# Design review: a nanobody against the FxLYD domain-containing protein of Herbaspirillum

The most distinctive residue of this site is an arginine, the only basic side chain in a patch made mostly of small, polar and aliphatic residues. It offers a binder both a positive charge and a flat surface to pack against. The target is the FxLYD domain-containing protein from Herbaspirillum, and the chain shown may be one domain of it. The binder is a single-domain antibody (VHH).

Structures and outcomes alike are computed, not measured, and real binding may differ.

Target sequence: MKKISLLAAGMLLAIAAYAQQSDKVSVRDMGVAPGPAPQARYLVGTATNVTPGDLKTVILEFNLFDAQNAQVGNASAVTQNLAAGGAWKFQALTVQPFDHAKLARITAY

Starting binder sequence: QVQLVESGGGLVQAEGSLRLSCLVSGDVPRIIFVGWYRQAPGKQREFVARILRGGFIDYADSVRGRFTISKDNSKKTLYLQMGSLQPEDTAVYYCRLISKRDYWGQGTQVTVSS

Modelled complex:
């Protein structure tokens, strides 16, 4: 079992950190980083284009949950022109308190 | 010309183990990943495990903790160690290599009896 420990200044957040896998994009090293305000944190990680061609658009969509596992919000990150084999260090801004987040959908074309 | 040749499939009892091998013949520059996929009867081909350039490893959730992917660059061979096998792991297993082109092997049958 692989555990990912995340320490965020001033906020205790649990990350369900199994990388979401898709046919076109590999996502790894998911975590939470400080944002522009105490209640506005970033979901972060690395997304890699695992196809032989460029991806014009990559969209990561996250669902945010409270400690009772009820959905309390969402967040997304978008990049353009991600080269074949290329890596993208993404940031998805959150604007609500949450206990944990899950990568819900990867869209890539 | 690049070829991927799988071996090591067979019949095994539930809870058993198998190790699959994939020999990569030819030189392939700029590999993005090497990995394993499988196709069970009547189902679409699905991702199992892959090793990305840089050494990072992805697993499908259904096999995490039971299967281990590895490679031996000196032998140009990709491996899949499969443990705690269940009947639902029965499938044809395919080796895949992505670079500028998408290469597939011909597959090796794994059958897990109950």
């Amino acid at each position: 079992m692989k555990k990912i420990s995340l320490l965020a200044a001033g906020m205790l957040l649990a990350i369900a950190a199994y990388a979401q896998q898709s046919d076109k994009v590999s996502v790894r090293d998911m975590g939470v980083a400080p944002g522009p305000a105490p209640q506005a944190r970033y979901l972060v990680g690395t997304a890699t284009n695992v196809t032989p061609g460029d991806l014009k658009t990559v969209i990561l969509e996250f669902n945010l949950f409270d400690a009772q596992n009820a959905q309390v919000g969402n967040a997304s990150a978008v990049t353009q022109n991600l080269a074949a084999g290329g890596a993208w260090k993404f940031q998805a801004l959150t604007v609500q308190p949450f206990d944990h987040a899950k990568l819900a959908r990867i869209t890539a074309y | 010309q690049v070829q991927l040749v799988e071996s090591g499939g067979g019949l095994v009892q539930a809870e058993g183990s198998l190790r699959l091998s994939c020999l990569v013949s030819g030189d392939v520059p700029r590999i993005i990943f090497v990995g394993w996929y499988r196709q069970a009867p009547g189902k679409q081909r699905e991702f199992v495990a892959r090793i990305l350039r840089g050494g990072f490893i992805d697993y499908a959730d259904s096999v995490r903790g039971r299967f281990t992917i590895s490679k031996d660059n000196s032998k140009k061979t990709l491996y899949l160690q499969m443990g705690s096998l269940q009947p639902e792991d029965t499938a044809v297993y395919y080796c895949r290599l992505i670079s500028k082109r998408d290469y597939w092997g011909q597959g090796t049958q794994v059958t897990v009896s109950s």

Numbering is sequential along each chain, not an antibody scheme. The arginine is the target's Arg28. Around it lie Gln21, Ser22 and Ser26, then a more hydrophobic stretch with Val50, Thr51, Pro52, Ala84 and Gly85.

In the starting design, CDR1 places Ile32 and Phe33 on Val50, and Ile32 also reaches Ala84 and Gly85. In CDR2, Leu52 covers Thr48 and Val50, Phe56 lies on Arg28, Asp58 hydrogen-bonds to Ser26, and Arg50 hydrogen-bonds to Gln21 and the backbone of Ser22. In CDR3, Ile98 packs against Thr51 and Pro52. This is the first current lead.

## Glutamine at 32 and 52, leucine at 53, aspartate at 56

This design puts glutamine in place of Ile32 and Leu52, leucine in place of Arg53, and aspartate in place of Phe56. The first two residues pack on the Val50 region, Arg53 hydrogen-bonds to the backbone of Gly85, and Phe56 covers Arg28.

Predicted target engagement is greatly reduced relative to the current lead, which stays in place. The new side chains have no reliable modelled position. Polar glutamines probably suit the valine and alanine surface poorly, but the four mutations cannot be separated.

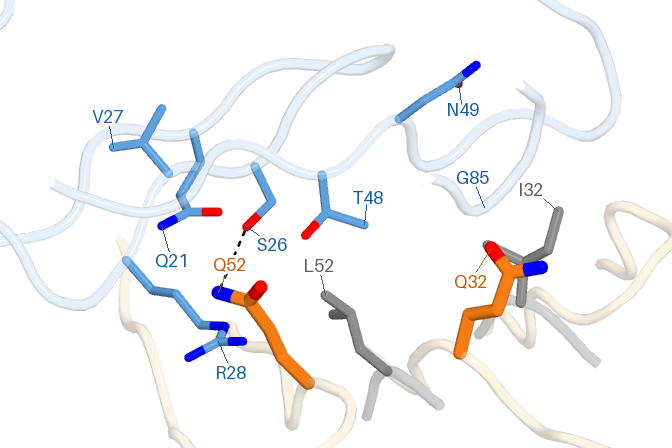
Close-up of glutamine in place of Ile32 and Leu52, with the old side chains gray, the new ones orange and target residues including Gln21, Thr48 and Gly85 blue. Only one of the repeated predictions is pictured each time, with dashes for its possible hydrogen bonds; the description keeps to bonds found in a majority of the models.

## Tryptophan at 56, tyrosine at 101

Here tryptophan takes the place of Phe56, the residue lying on Arg28, and tyrosine the place of Arg101, a CDR3 residue that only grazes Pro52.

Judged against the current lead, this design's predicted hold on the target is looser, so the lead is kept. Neither new side chain is placed with confidence. Tryptophan keeps an aromatic ring near Arg28, so the contacts do not explain the loss.

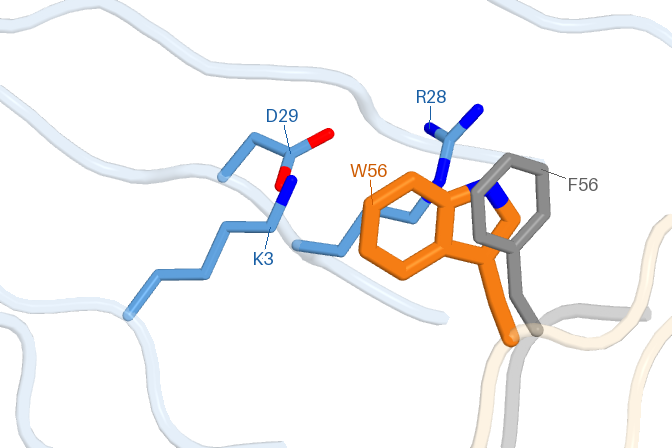
Close-up of tryptophan in place of Phe56, with the target's Lys3, Arg28 and Asp29.

## Threonine at 52

A single mutation puts threonine in place of Leu52, at the centre of CDR2, where leucine packs on Thr48 and Val50.

The computed result is a large regression from the current lead, which does not change. The model no longer settles on a binding arrangement. Threonine is smaller and more polar than leucine, so it probably covers Val50 less well, and here no other mutation shares the blame.

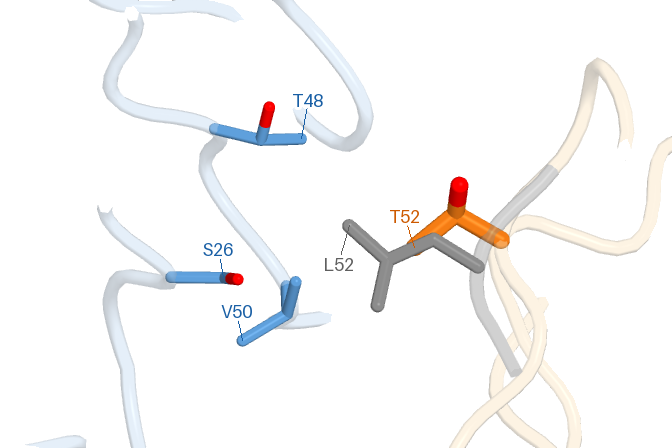
Close-up of threonine in place of Leu52, with the target's Ser26, Thr48 and Val50.

## Asparagine at 30

Asparagine replaces Arg30, a CDR1 residue with no steady contact to the target.

The predicted affinity is seemingly about the same as that of the current lead, and the mutation is not carried forward. Asparagine makes no steady contact either. A side chain that stays clear of the target can probably lose its charge at little cost.

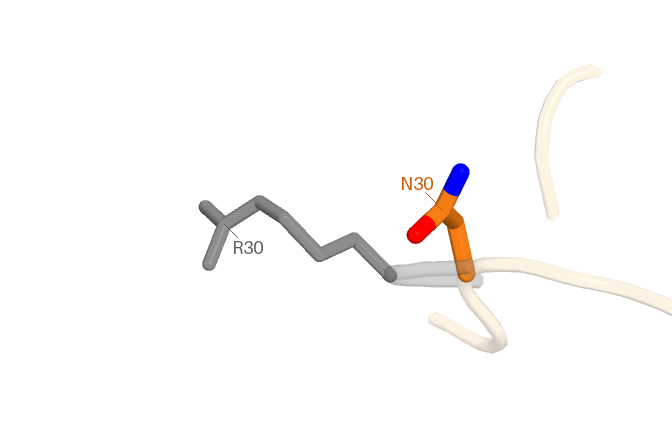
Close-up of asparagine in place of Arg30, where no target residue is close enough to be drawn.

## Asparagine at 53, valine at 56, glutamate at 58, aspartate at 99

Four mutations come together: asparagine in place of Arg53, which bonds to the backbone of Gly85; valine in place of Phe56, which lies on Arg28; glutamate in place of Asp58, which packs on Gln21 and hydrogen-bonds to Ser26; and aspartate in place of Ser99, which grazes Pro52.

Predicted engagement falls far below that of the current lead, which is retained. No dependable contacts can be read for the new residues. Valine lacks the ring that covers Arg28, a plausible part of the loss, though the design cannot show how much.

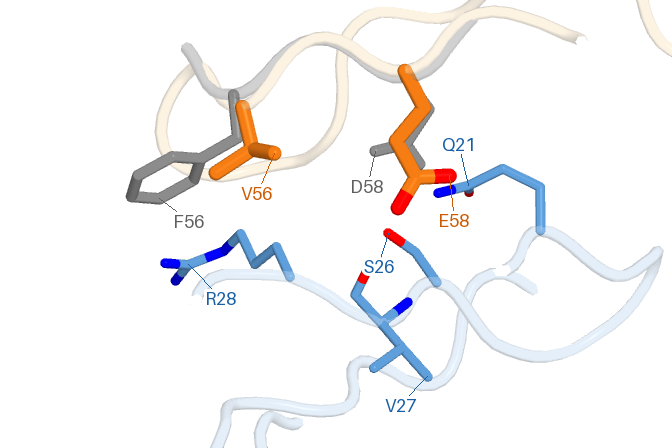
Close-up of glutamate in place of Asp58 and valine in place of Phe56, laid onto the earlier design's pose, with the target's Gln21, Ser26 and Arg28.

## Tyrosine at 33, glutamine at 53, valine at 98, methionine at 99

Tyrosine replaces Phe33, which packs on Val50. Glutamine replaces Arg53, the partner of the Gly85 backbone. Valine replaces Ile98, which packs on Thr51 and Pro52, and methionine replaces Ser99 at the edge of Pro52.

This design's predicted hold is much looser than the current lead's, and the lead stands. The modelled interface is too uncertain to assign new contacts. Glutamine is uncharged and shorter than arginine, so the link to Gly85 may suffer, but any of the four could be responsible.

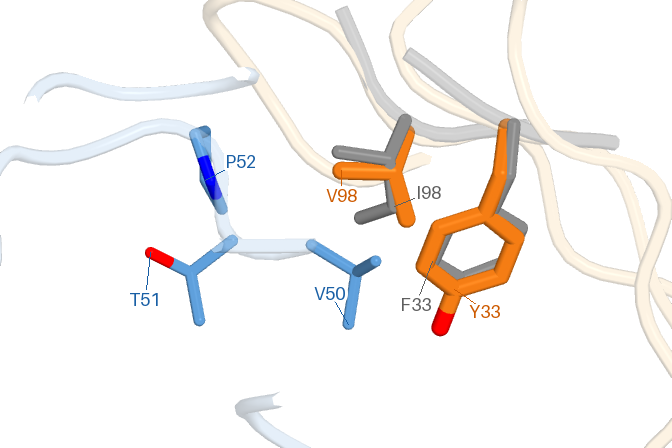
Close-up of valine in place of Ile98 and tyrosine in place of Phe33, with the target's Val50, Thr51 and Pro52.

## Tryptophan at 33, tyrosine at 56, valine at 98, serine at 100

From the same lead, tryptophan replaces Phe33 on Val50, tyrosine replaces Phe56 on Arg28, valine replaces Ile98 on Thr51 and Pro52, and serine replaces Lys100, which barely meets Pro52.

The computed outcome is an improvement on the current lead, and this design becomes the new lead with all four mutations. Trp33 packs on Val50 and adds a hydrogen bond to its backbone. Tyr56 and Val98 keep the contacts of their predecessors, while Ile32 loses its contact with Val50. The added hydrogen bond may help, but the gain belongs to the set.

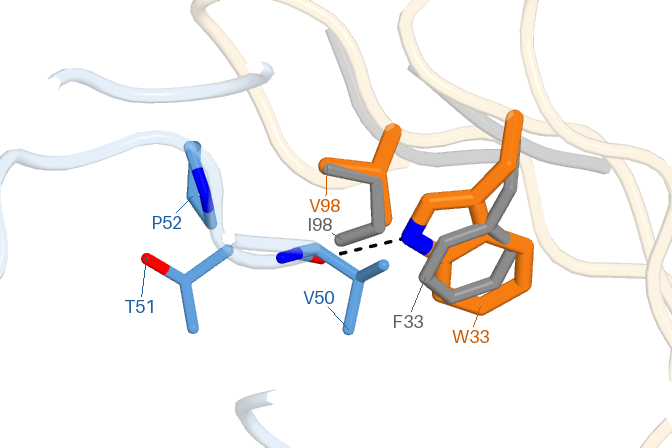
Close-up of valine in place of Ile98 and tryptophan in place of Phe33, with the target's Val50, Thr51 and Pro52.

## Isoleucine at 100

One mutation puts isoleucine in place of Ser100, the CDR3 residue just introduced at the margin of Pro52.

The predicted affinity seems lower than that of the current lead, so Ser100 stays. Isoleucine touches Pro52 as lightly as serine does, and the contacts do not explain the drop.

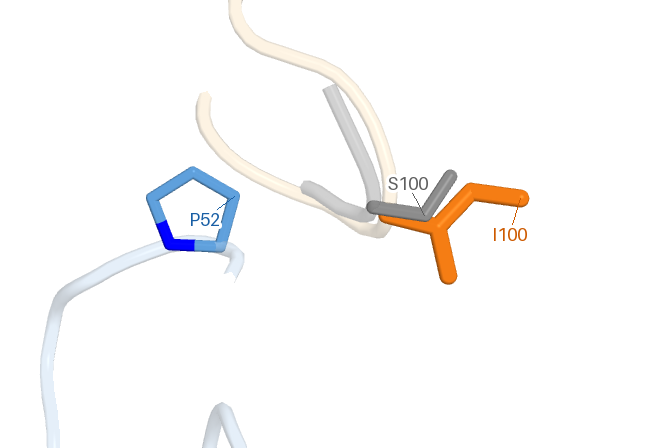
Close-up of isoleucine in place of Ser100, with the target's Pro52.

## Phenylalanine at 33, aspartate at 56, isoleucine at 98, lysine at 100

Three of these mutations restore starting residues: phenylalanine in place of Trp33, isoleucine in place of Val98 and lysine in place of Ser100. The fourth puts aspartate in place of Tyr56, which packs on Arg28.

Predicted engagement is reduced relative to the current lead, which remains. Phe33 still packs on Val50 but lacks tryptophan's hydrogen bond. Asp56 forms a salt bridge with Arg28, and Asp58 gains one too. The new charge pairing evidently does not offset the other changes in the model, perhaps because aspartate has no aromatic ring to lay over the arginine.

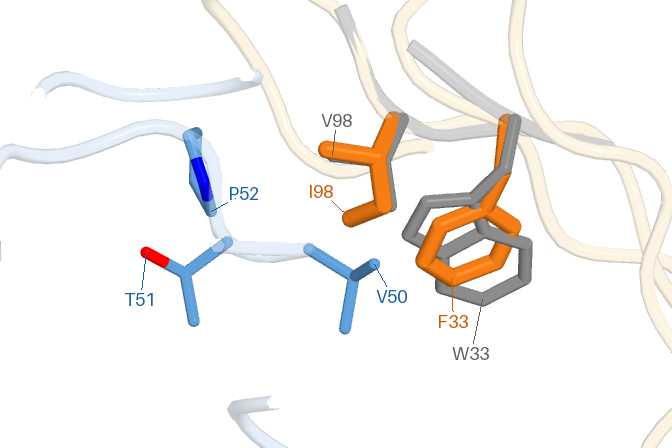
Close-up of isoleucine in place of Val98 and phenylalanine in place of Trp33, with the target's Val50, Thr51 and Pro52.

## Leucine at 32, glutamate at 50, tyrosine at 52, tyrosine at 102

Leucine replaces Ile32, which packs on Ala84 and Gly85. Glutamate replaces Arg50, which hydrogen-bonds to Gln21 and the backbone of Ser22 and packs on Val50. Tyrosine replaces both Leu52, on Thr48 and Val50, and Asp102, at the rim of Pro52.

Judged against the current lead, the predicted hold is far looser, and nothing is carried forward. The model offers no trustworthy placement. Glutamate reverses the charge at 50, a likely source of trouble, though not one this design isolates.

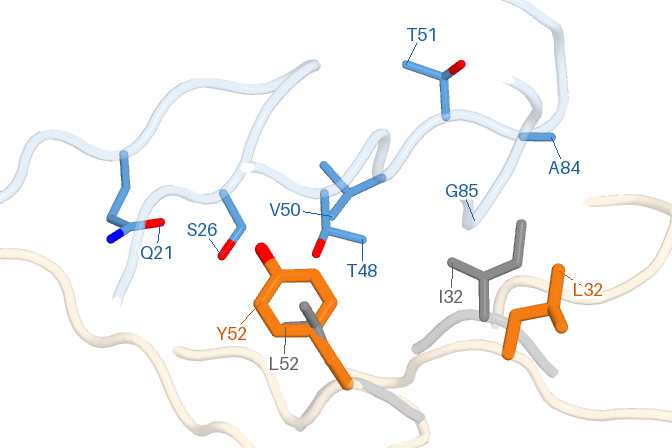
Close-up of leucine in place of Ile32 and tyrosine in place of Leu52, laid onto the earlier design's pose, with target residues including Thr48, Val50 and Ala84.

## Threonine at 32, leucine at 33, leucine at 50, aspartate at 56

Threonine replaces Ile32 on Ala84 and Gly85, leucine replaces Trp33 on Val50, leucine also replaces Arg50 with its hydrogen bonds to Gln21 and Ser22, and aspartate replaces Tyr56 on Arg28.

This is, by prediction, a steep regression from the current lead, which is unchanged. The new contacts cannot be resolved. Leucine cannot hydrogen-bond through its side chain, so the polar links made by Arg50 are probably lost, alongside three other disturbances.

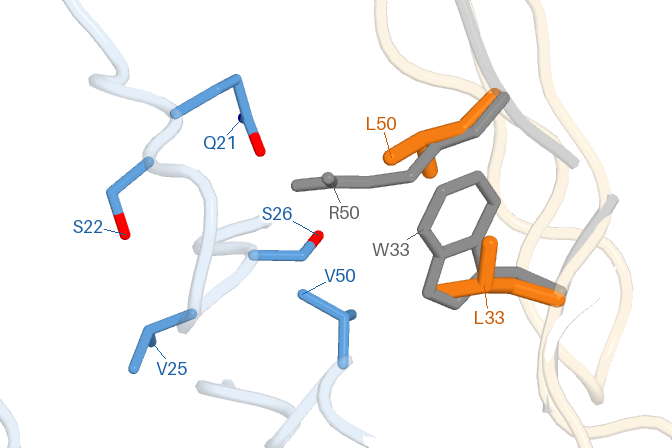
Close-up of leucine in place of Arg50 and Trp33, laid onto the earlier design's pose, with the target's Gln21, Ser22 and Val50 among those drawn.

## Valine at 32, lysine at 101

Valine replaces Ile32, which packs on Ala84 and Gly85, and lysine replaces Arg101, which only skims Pro52.

The predicted affinity appears lower than the current lead's, and the lead holds. Val32 still packs on Gly85 but no longer on Ala84, while Lys101 touches Pro52 as faintly as arginine did. Valine's smaller side chain probably fills the Ala84 side less well, though lysine may contribute.

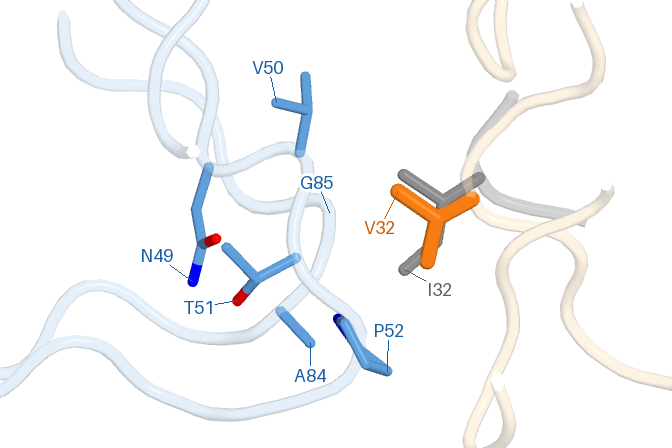
Close-up of valine in place of Ile32, with target residues including Val50, Ala84 and Gly85.

## Alanine at 99

Alanine replaces Ser99, a CDR3 residue with only a passing contact to Pro52.

The computed outcome is essentially no change from the current lead, which keeps its serine. Ala99 meets Pro52 just as lightly, so serine's hydroxyl probably does little here.

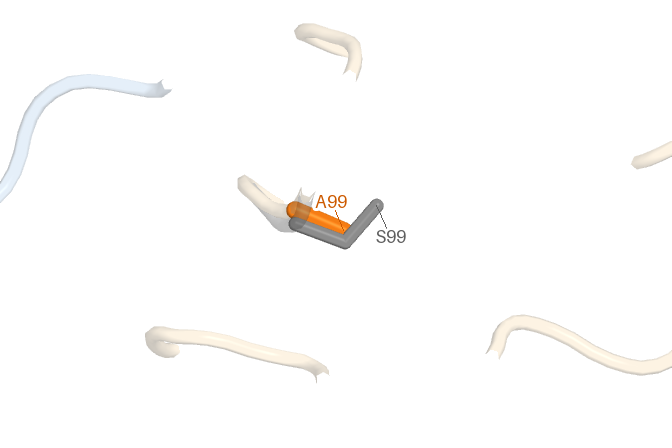
Close-up of alanine in place of Ser99, where no target residue is close enough to be drawn.

## Methionine at 33, alanine at 56, histidine at 58, phenylalanine at 98

Methionine replaces Trp33 on Val50, alanine replaces Tyr56 on Arg28, histidine replaces Asp58, which hydrogen-bonds to Ser26, and phenylalanine replaces Val98 on Thr51 and Pro52.

Predicted engagement is greatly reduced relative to the current lead, which stays. No contact of the new residues is modelled reliably. Alanine leaves Arg28 without an aromatic partner at 56, a probable weakness among four entangled mutations.

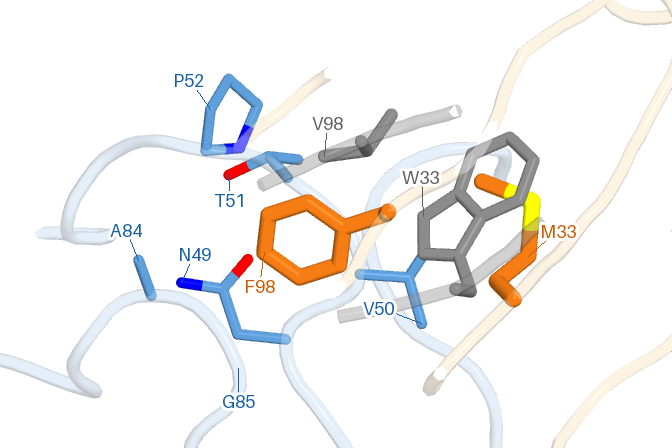
Close-up of phenylalanine in place of Val98 and methionine in place of Trp33, with target residues including Val50, Thr51 and Pro52.

## Lysine at 56, leucine at 101

Lysine replaces Tyr56, which packs on Arg28, and leucine replaces Arg101 beside Pro52.

This design's predicted hold is far looser than the current lead's, so neither mutation is kept. The binding arrangement is no longer clear. Lysine brings a second positive charge toward Arg28, and repulsion is a likely cause, although leucine at 101 is not excluded.

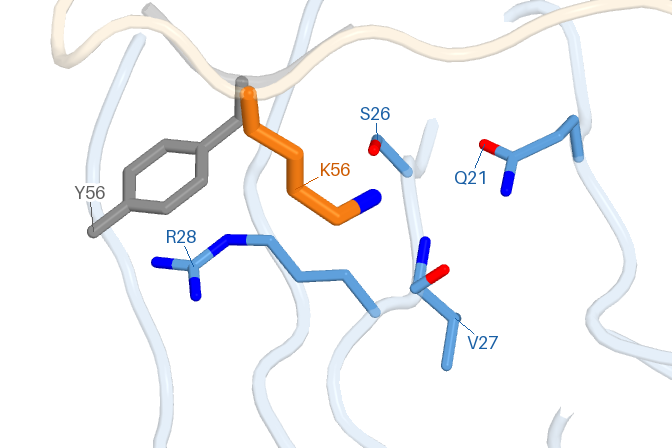
Close-up of lysine in place of Tyr56, laid onto the earlier design's pose, with the target's Gln21, Ser26, Val27 and Arg28.

## Aspartate at 54

Aspartate replaces Gly54, a CDR2 residue with no steady contact to the target.

The prediction is an improvement on the current lead, and aspartate at 54 is carried forward. Asp54 forms a salt bridge with Arg28 while Tyr56 remains in place. Opposite charges probably account for the gain, and this is the only mutation made.

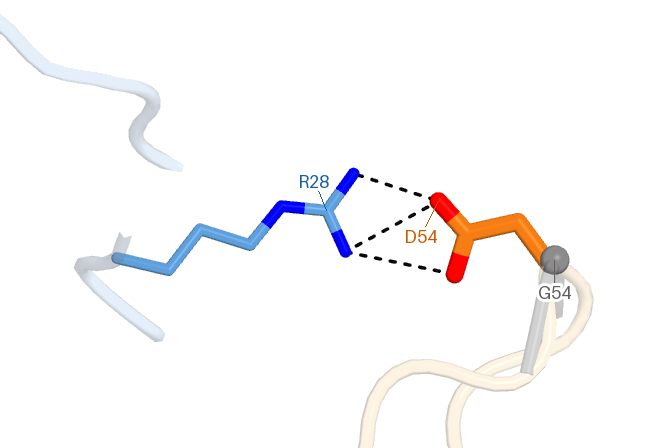
Close-up of aspartate in place of Gly54, with the target's Arg28.

## Alanine at 33, isoleucine at 34

Alanine replaces Trp33, which packs on Val50 and hydrogen-bonds to its backbone. Isoleucine replaces Val34, which has no steady contact with the target.

The predicted affinity seems higher than the current lead's, and the pair is carried forward. Ala33 hardly meets Val50, and Ile34 makes no steady contact. In exchange, Ile32 and Leu52 now pack on Val50, and Asp102 packs on Pro52. The small alanine may leave room for those neighbors, but the share due to Ile34 is unknown.

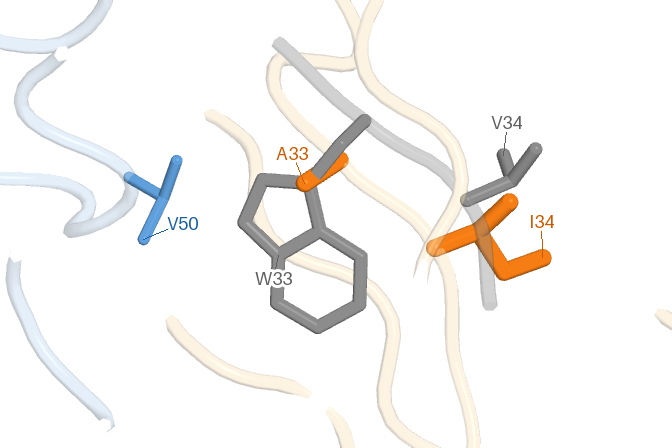
Close-up of alanine in place of Trp33 and isoleucine in place of Val34, with the target's Val50.

## Alanine at 32, glutamine at 54, histidine at 59, lysine at 96

Alanine replaces Ile32, which packs on Val50, Ala84 and Gly85. Glutamine replaces Asp54, the salt-bridge partner of Arg28. Histidine replaces Tyr59, which has no steady contact, and lysine replaces Arg96, which hydrogen-bonds to the backbone of Asp23.

The computed result is a severe regression from the current lead, which stands. The new side chains cannot be placed with confidence. Neutral glutamine cannot form a salt bridge with Arg28, and alanine offers far less surface than isoleucine; either could matter.

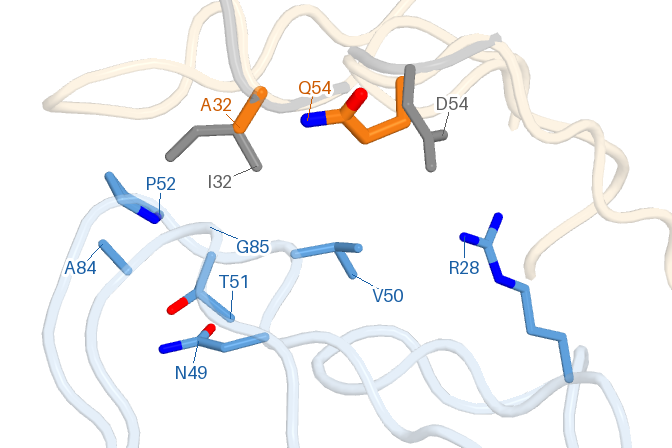
Close-up of alanine in place of Ile32 and glutamine in place of Asp54, laid onto the earlier design's pose, with target residues including Arg28, Val50 and Ala84.

## The final design

The overall best is the design with alanine at 33 and isoleucine at 34. It also carries aspartate at 54, tyrosine at 56, valine at 98 and serine at 100. Its predicted affinity is far higher than the starting design's, and its modelled interface is moderately confident.

Final binder sequence: QVQLVESGGGLVQAEGSLRLSCLVSGDVPRIIAIGWYRQAPGKQREFVARILRDGYIDYADSVRGRFTISKDNSKKTLYLQMGSLQPEDTAVYYCRLVSSRDYWGQGTQVTVSS

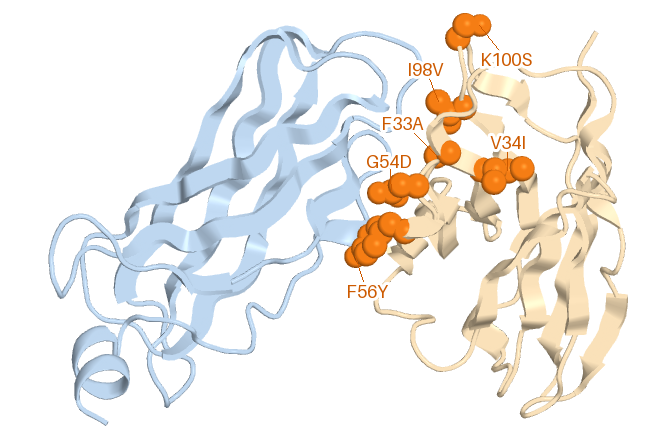
The whole final complex, with the target pale blue, the binder pale orange and the side chains that differ from the start shown as orange spheres.

## What this target wants from a binder

The predictions favor treating Arg28 as the anchor of the polar side, met by an aromatic residue at 56 and an acid at 54. Aspartate at 54 is the clearest gain, since it was tested alone. Tyrosine at 56 belongs to a successful set, while valine, alanine, lysine and aspartate there all appear in weaker designs. Tryptophan does too, so an aromatic ring alone is not enough.

On the hydrophobic side, the predictions favor leucine at 52, where threonine alone is very costly, and isoleucine at 32, where every substitute tried sits in a weaker design. Together they cover Val50, Thr48, Ala84 and Gly85. Position 33 is less settled: both tryptophan and alanine occur in improved designs, so filling that spot with bulk is not essential.

Arg50, Asp58 and Arg96 supply hydrogen bonds to the Ser22 and Val25 backbone, to Ser26 and to the Asp23 backbone respectively. Keeping them is the cautious choice, though their replacements were only tested in combination. At 98, valine packs well on Thr51 and Pro52 but appears in both stronger and weaker designs. Serine at 100 is favored over isoleucine, for reasons the contacts do not show.

What to avoid, by these predictions, is polar or undersized side chains against Val50 and added positive charge beside Arg28. Positions 30 and 99 tolerate the single changes tried, so they are places to adjust other properties at little expected cost.